# Substitutions in a nanobody designed against an RNA polymerase sigma-32 factor-like protein

The target is an RNA polymerase sigma-32 factor-like protein from Ramlibacter tataouinensis, possibly a single domain of it.

Target sequence: MVRDQDDIAIAFSLWEQARKELAEAENRLYDRRKANTDPKALDVLDAEIAVLRVRADRLLGQAIEALREQANKLSGGQRRPDRPGKKN

Starting nanobody (the binder, numbered sequentially along its chain): QVQLQESGGGLVQAGDSLRLSCTTSGSLSSILFVGWFRQAPGEEREFGASITDTGRTLYADSVKGRFTISRDNAKNTVYLQMNSLKAEDTAVYYCAAVRESYSGGSSLEFYWGQGTQVTVSS

Modelled complex:
């Protein structure tokens, strides 16, 4: 991978977009509950939020993996510890 | 620019608890994500736990139920409470943060702390 910073930025940007969509849906649910909206309409919003939450969590997991992979590359090309393991 | 400072590491016995802190030099309000990762000698760095700006948390299976991540916006600090520690939790623990920057347009910045050693003796 030649551009690990770009890969991480793309992954977190996708997550950031999904996070904003989820937050907007959660705000709509909060507002409608305070307005005593019909319970069936609230059920539809709850279902929508559940889908958005799963998507946001999946994208975050992918972004976390990208960050982990970059960190492991930066640690000296991997398999080059500065010291033996503690059991040495 | 943000600086991360981990603290709270040390030597403990199996079964003990320990709380790590990751303090940011700036407000957490622009920090979208803070994660704790750990790396044992000779192993790859692995994910432990994370918390977002909305408070959603995610845990690796190996620490779920034992570790709790939280944030205190007033102190610009993210905590990792580690309970029921085991020898396999011995590692250097790193915090990482993702910040939203508006310099020249919206962009993301990535920061790593220097790490704090946690050693759990059996």
């Amino acid at each position: 991978m030649v551009r690990d910073q770009d890969d991480i930025a793309i992954a977190f940007s996708l997550w950031e977009q999904a996070r904003k969509e989820l937050a907007e849906a959660e705000n709509r649910l909060y507002d409608r509950r305070k307005a005593n909206t019909d319970p069936k309409a609230l059920d539809v919003l709850d279902a929508e939020i559940a889908v958005l939450r799963v998507r946001a969590d999946r994208l975050l997991g992918q972004a976390i993996e990208a960050l982990r992979e970059q960190a492991n590359k930066l640690s000296g090309g991997q398999r080059r510890p500065d010291r033996p393991g503690k059991k040495n | 620019q943000v600086q991360l400072q981990e603290s709270g590491g040390g030597l403990v016995q199996a079964g003990d608890s320990l709380r790590l802190s990751c303090t940011t030099s700036g407000s957490l309000s622009s920090i979208l994500f803070v994660g704790w990762f750990r790396q044992a000698p000779g192993e790859e760095r692995e994910f432990g736990a994370s918390i977002t700006d909305t408070g959603r948390t995610l845990y690796a299976d190996s620490v779920k139920g034992r570790f709790t991540i939280s944030r205190d916006n007033a102190k610009n600090t993210v905590y990792l409470q580690m309970n029921s520690l085991k020898a396999e939790d011995t590692a250097v623990y790193y915090c990482a943060a993702v910040r939203e920057s508006y310099s020249g347009g919206s962009s993301l910045e990535f920061y790593w702390g220097q790490g704090t050693q946690v050693t759990v003796s059996s």

All structures and binding effects here are model predictions, and experiments might show otherwise.

## Round 1

Changing the binder's phenylalanine 33 to methionine, in CDR1, leaves predicted binding about the same. Phe33 rests against the target's Phe12, Leu60 and Ile64, whereas methionine retains only Phe12. A long, flexible hydrophobic chain seems an adequate stand-in despite the lost contacts. The starting design remains the reference, the best design so far.

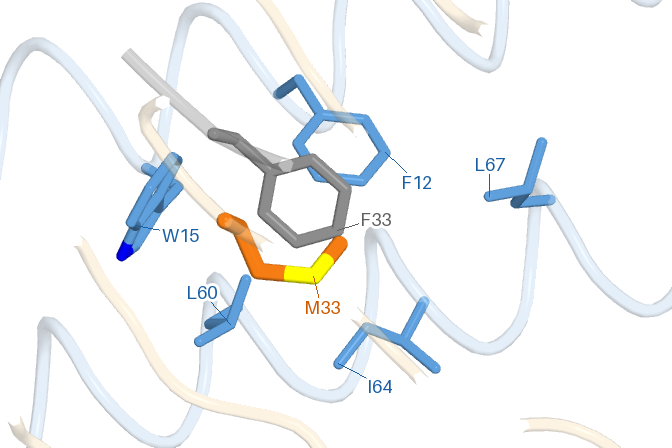
Phenylalanine 33 to methionine near target Phe12, Leu60 and Ile64, with the old side chain gray, the new one orange and target residues blue. The close-ups each come from a single predicted structure, whose polar contacts are dashed; the description keeps to bonds found in a majority of the models.

## Round 2

Substituting aspartate 53 to tyrosine, in CDR2, makes the nanobody far less likely to bind, by the model. Asp53 forms a salt bridge with the target's Arg19, and the variant has no reliably predicted position on the target. Loss of the charge pair is a plausible cause. Asp53 stays.

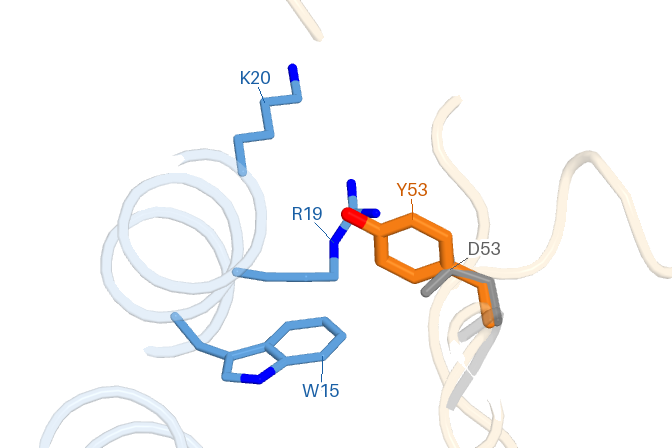
Aspartate 53 to tyrosine, overlaid on the earlier pose, with target Trp15, Arg19 and Lys20.

## Round 3

The substitution of phenylalanine 33 to asparagine scores far below the reference. The model cannot place this variant with confidence. A short polar amide is probably a poor match for the hydrophobic patch of target Phe12, Leu60 and Ile64 that the ring covers. Phe33 is retained.

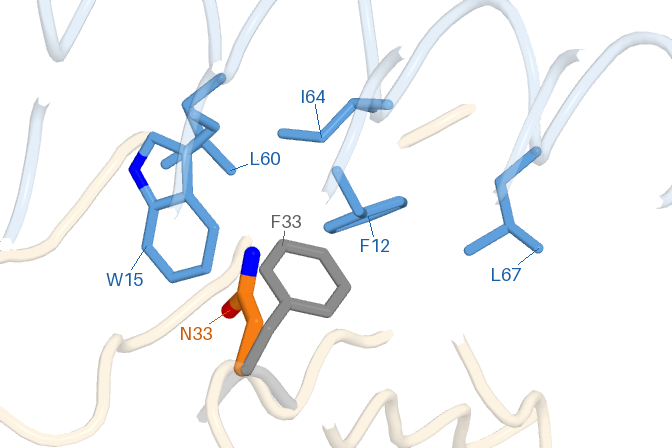
Phenylalanine 33 to asparagine, overlaid on the earlier pose, with target Phe12, Leu60 and Ile64.

## Round 4

With arginine 56 changed to lysine, in CDR2, the modelled interaction gets stronger. Arg56 pairs with the target's Asp57 but also presses against the target's Arg53, a like charge. Lysine keeps the salt bridge without that contact, which probably relieves repulsion. Elsewhere, binder Phe33 reaches target Leu67, and framework Trp112 gains a hydrogen bond to target Gln70. The Lys56 variant becomes the reference.

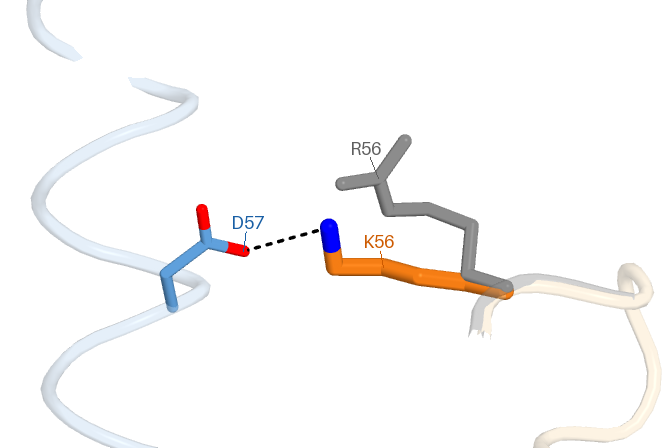
Arginine 56 to lysine beside target Asp57, with the old binder overlaid on the new pose.

## Round 5

Changing serine 107 to tyrosine, in CDR3, is expected neither to help nor to hurt. The binder's pose shifts, but neither side chain touches the target consistently, so the added ring apparently finds nothing to hold. The reference keeps Ser107.

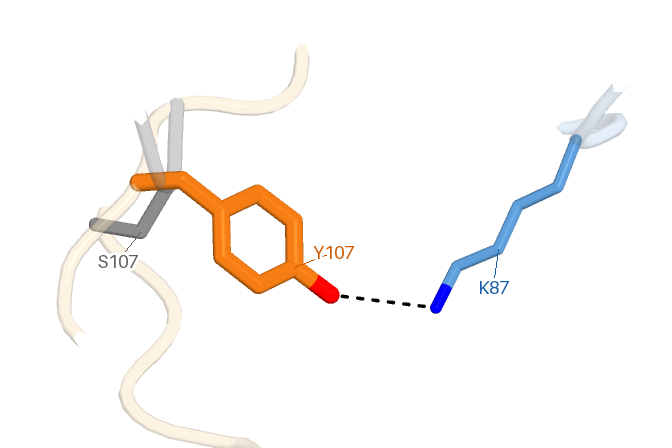
Serine 107 to tyrosine with target Lys87, the old binder overlaid on the new pose.

## Round 6

The modelled interaction becomes much weaker on changing aspartate 53 to glutamine. The salt bridge to the target's Arg19 gives way to a glancing contact. Glutamine can form hydrogen bonds but is neutral, which suggests that polarity cannot replace the negative charge. The substitution is dropped.

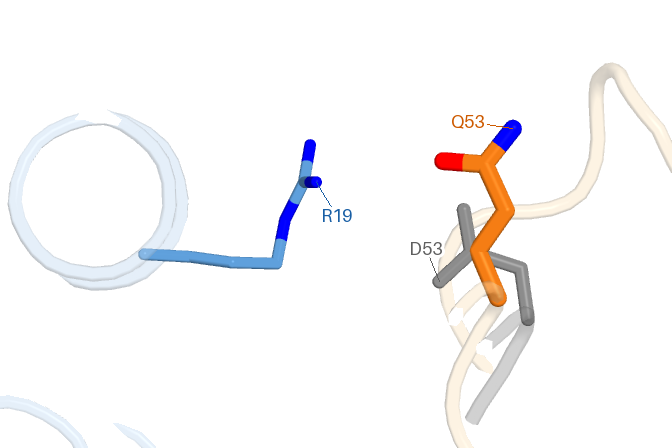
Aspartate 53 to glutamine beside target Arg19.

## Round 7

Aspartate 53 to tyrosine, now in the Lys56 background, scores far below the reference. The bridge to target Arg19 is again lost, and again no dependable pose emerges. The gain from Lys56 does not appear to make this charge pair dispensable, and Asp53 remains.

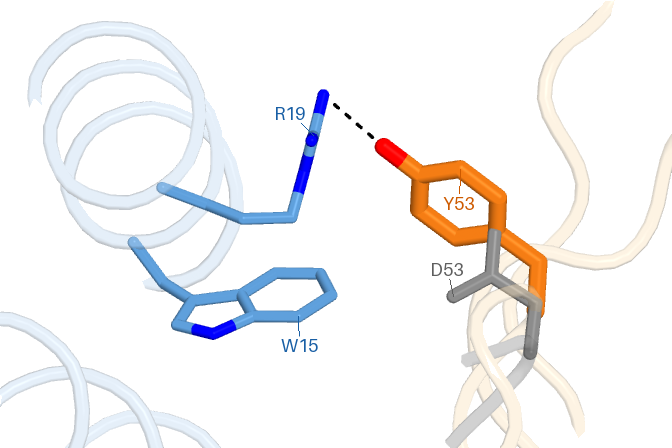
Aspartate 53 to tyrosine with target Trp15 and Arg19.

## Round 8

Changing leucine 108 to tyrosine, in CDR3, makes binding more likely, by the model. Leucine touches only the target's Phe12, while tyrosine lies along the helix across Ala9, Phe12, Ser13 and Glu16. A broad ring with a polar tip plausibly suits this partly hydrophobic, partly polar surface.

Elsewhere, binder Glu46 forms a salt bridge with target Arg68, binder Val98 and Phe110 reach target Leu67, and Phe110 leaves target Ala9. Tyr108 joins Lys56 in the reference.

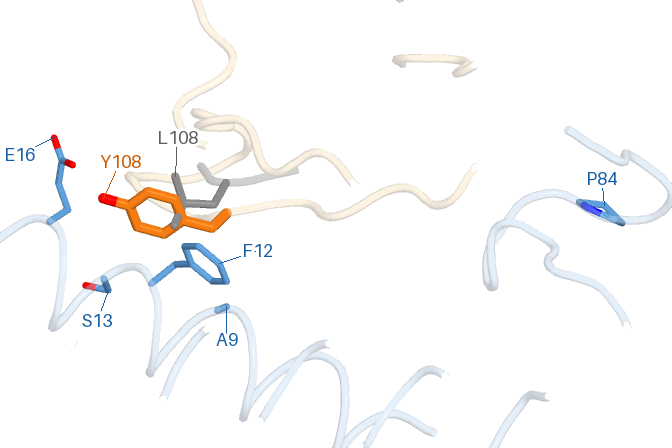
Leucine 108 to tyrosine with target Ala9, Phe12, Ser13 and Glu16.

## Round 9

Substituting phenylalanine 110 to glutamate, in CDR3, is expected to hurt greatly. Phe110 sits against the target's Gln5, Ile8, Leu67 and Gln70, and the variant's placement is uncertain. Burying a carboxylate beside Ile8 and Leu67 without a counter-charge is probably costly. The reference is unchanged.

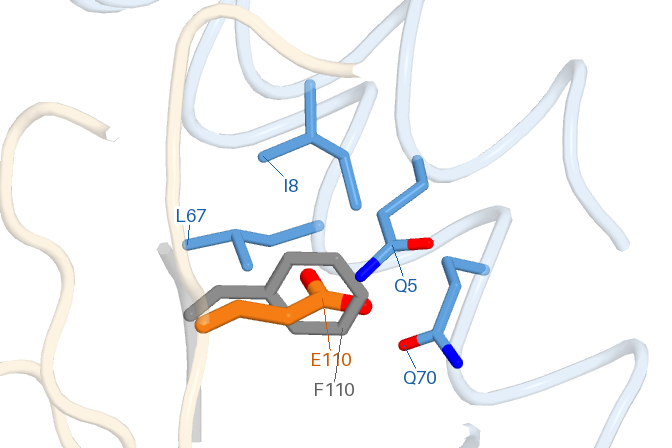
Phenylalanine 110 to glutamate, overlaid on the earlier pose, with target Gln5, Ile8, Leu67 and Gln70.

## Round 10

Leucine 58 to arginine, in CDR2, scores about level with the reference. Leucine only grazes the target's Ile64, whereas arginine makes a salt bridge with target Asp57 and a hydrogen bond to its backbone. The pose shifts, however, and binder Glu46 loses its bridge to target Arg68, so gain and loss may cancel. Leu58 stays in the reference.

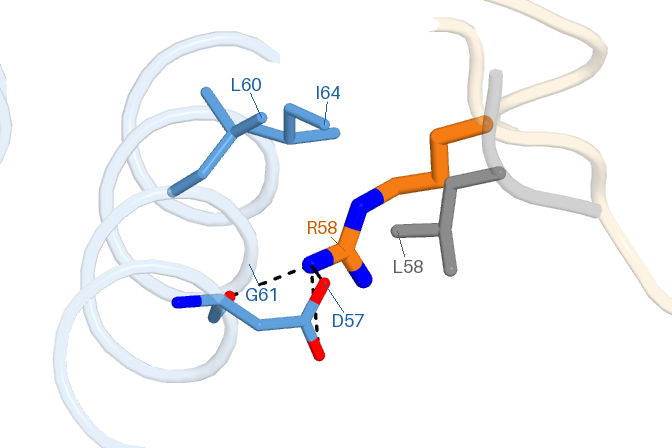
Leucine 58 to arginine with target Asp57, Leu60, Gly61 and Ile64.

## Round 11

With tyrosine 108 changed to histidine, the modelled interaction is essentially as strong as before. Histidine still covers the target's Ala9, Phe12 and Ser13 and forms hydrogen bonds to Ser13 and Glu16. The pose moves, and binder Val98 parts from target Leu67. The smaller ring seems to trade some packing for polar contacts. Tyr108 is kept.

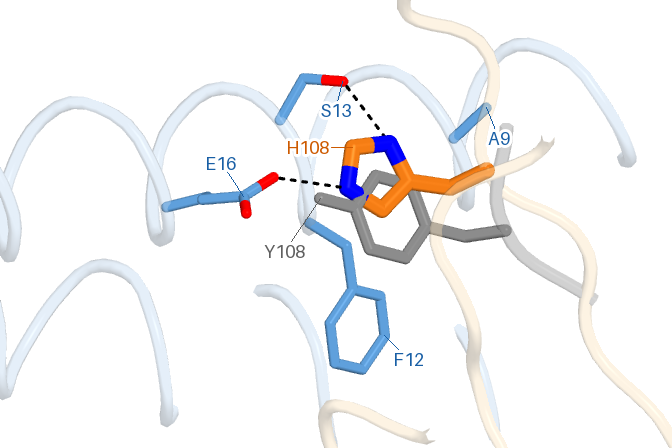
Tyrosine 108 to histidine with target Ala9, Phe12, Ser13 and Glu16.

## Round 12

Changing phenylalanine 33 to valine makes the nanobody less likely to bind, by the model. Valine touches the target's Trp15 instead of Phe12, Leu60, Ile64 and Leu67. In the shifted pose, binder Phe37 and Val98 lose target Leu67, and the bridge from binder Glu46 to target Arg68 breaks. Binder Tyr108 gains a hydrogen bond to target Glu16, and binder Phe110 meets target Phe12.

Given the tolerance for methionine, this site probably needs reach as well as hydrophobicity. Phe33 stays.

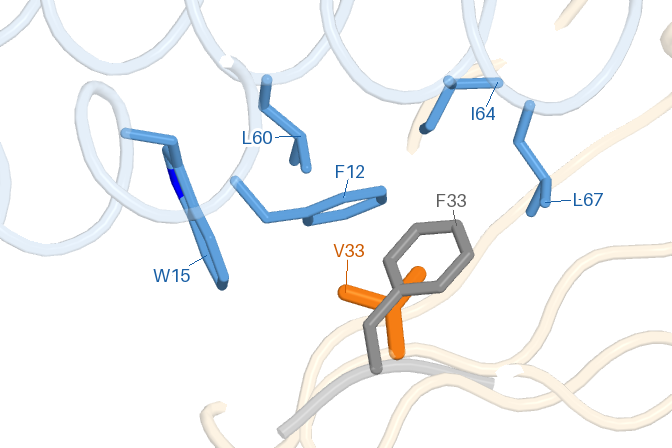
Phenylalanine 33 to valine with target Phe12, Trp15, Leu60, Ile64 and Leu67.

## Round 13

Leucine 32 to isoleucine, threonine 52 to methionine, valine 98 to leucine and tyrosine 108 to histidine together score far below the reference. In CDR1, residue 32 moves from target Glu16 to Trp15, and in CDR2, Met52 adds target Leu60 to its Trp15 contact. In CDR3, Leu98 keeps target Phe12 but loses Leu67, while His108 leaves target Ser13 and forms a hydrogen bond to Glu16. In the framework, Gln39 gains a hydrogen bond to target Ser75, and Arg45 loses its backbone bond to target Arg68.

His108 alone makes little difference, so the cause probably lies in the other substitutions or the combination. None is carried forward.

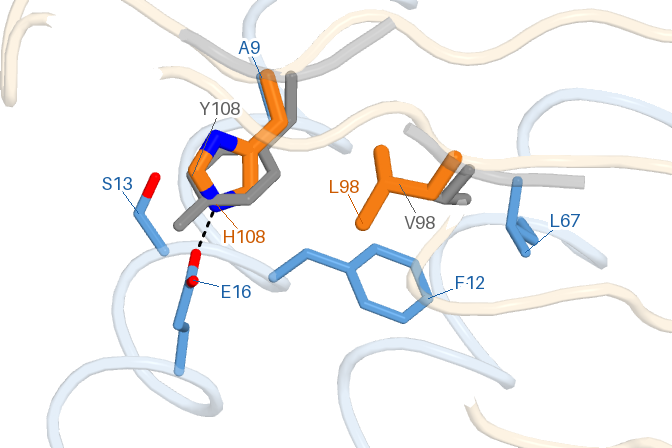
Tyrosine 108 to histidine and valine 98 to leucine with target Ala9, Phe12, Ser13, Glu16 and Leu67.

## Round 14

Substituting threonine 54 to isoleucine, in CDR2, has no clear effect on predicted binding. Both side chains merely brush the target's Arg19, suggesting a peripheral position. Binder Glu46 loses its bridge to target Arg68 at no evident cost. Thr54 is retained.

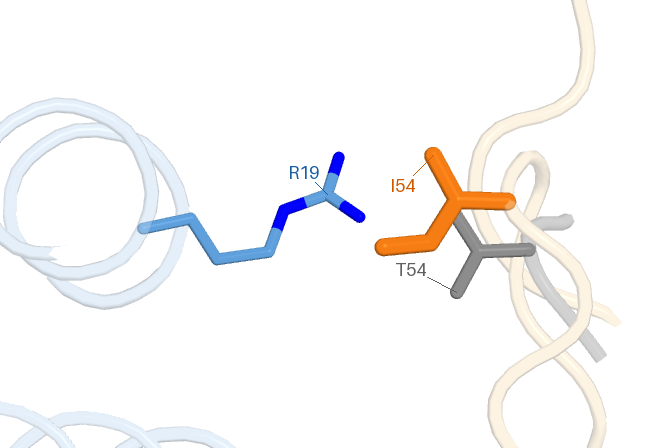
Threonine 54 to isoleucine beside target Arg19.

## Round 15

Combining leucine 32 to phenylalanine, phenylalanine 33 to leucine, serine 50 to isoleucine and tyrosine 108 to tryptophan is expected to hurt substantially. Phe32 spreads from target Glu16 onto Phe12, Trp15 and Arg19, and Ile50 in CDR2 makes firmer contact with target Ile64. Trp108 keeps tyrosine's contacts and adds hydrogen bonds to target Ser13 and the Ala9 backbone. Leu33 touches target Phe12 and Trp15 but gives up Leu60, Ile64 and Leu67.

Elsewhere, binder Lys56 gains target Leu60, and binder Phe110 exchanges target Gln70 for Phe12. Binder Glu46 and Val98 lose target Arg68 and Leu67, respectively. The loss of the Phe33 ring echoes round 12, but no single substitution can be blamed. The reference stands.

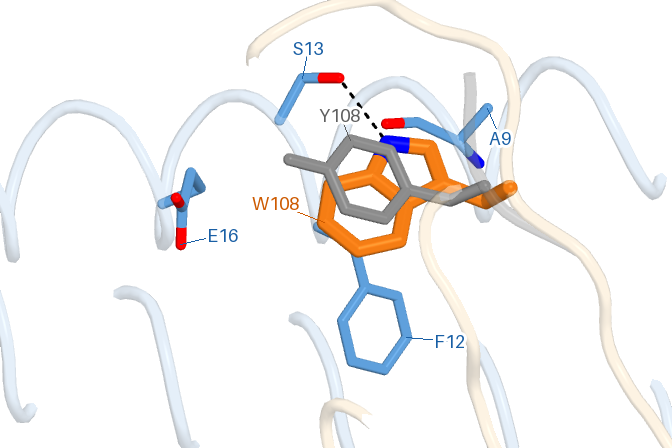
Tyrosine 108 to tryptophan with target Ala9, Phe12, Ser13 and Glu16.

## Round 16

With leucine 32 to isoleucine, leucine 58 to arginine, glutamate 100 to histidine and phenylalanine 110 to proline, the modelled interaction gets stronger. In CDR3, Glu100 lies close to the like-charged target Glu16, whereas His100 forms a hydrogen bond to it. Ile32 adds target Trp15 to its Glu16 contact, and Arg58 bonds to the backbone of target Asp57. Pro110 retains only target Ile8, and binder Glu46 loses its bridge to target Arg68.

Relief of repulsion at Glu16 is a plausible contributor, but it is not tested separately, and Arg58 alone makes little difference. All four substitutions enter the reference.

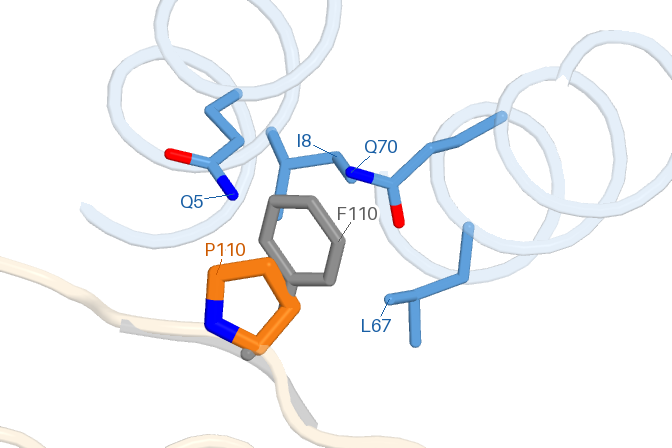
Phenylalanine 110 to proline with target Gln5, Ile8, Leu67 and Gln70.

## Final design and target preferences

The round 16 design is the best overall, carrying Ile32, Lys56, Arg58, His100, Tyr108 and Pro110. By the model, it is far more likely to bind than the starting design, and its interface is predicted with confidence.

Final sequence: QVQLQESGGGLVQAGDSLRLSCTTSGSLSSIIFVGWFRQAPGEEREFGASITDTGKTRYADSVKGRFTISRDNAKNTVYLQMNSLKAEDTAVYYCAAVRHSYSGGSSYEPYWGQGTQVTVSS

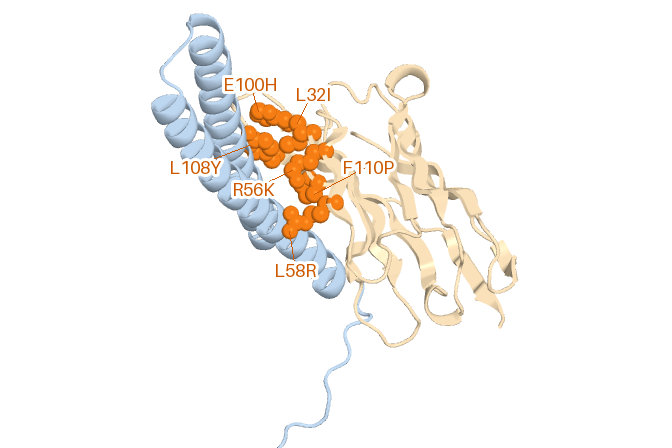
The final complex, with the target pale blue, the binder pale orange and side chains that differ from the start as orange spheres.

The predictions favor hydrophobic coverage of the target's helical face around Phe12, Leu60, Ile64 and Leu67. Binder position 33 suits phenylalanine, with methionine tolerated, and position 108 suits a ring with a polar group, tyrosine or histidine, along target Ala9 to Glu16. Framework Phe37, Phe47 and Trp112 extend the packing, while binder Glu44 and Arg45 engage target Arg68 and Asn72.

Among polar positions, the predictions favor keeping binder Asp53 opposite target Arg19, and lysine over arginine at 56, although Lys56 has no steady contact in the final complex. A neutral hydrogen-bonding residue at binder position 100 may suit target Glu16, on the evidence of a combined change only.

The changes to avoid, by the model, are removing the negative charge at binder position 53, placing a short side chain at 33 and putting an acid at 110, where nonpolar proline is accommodated in the final combination. Added bulk at peripheral positions 54 and 107 brings no predicted gain.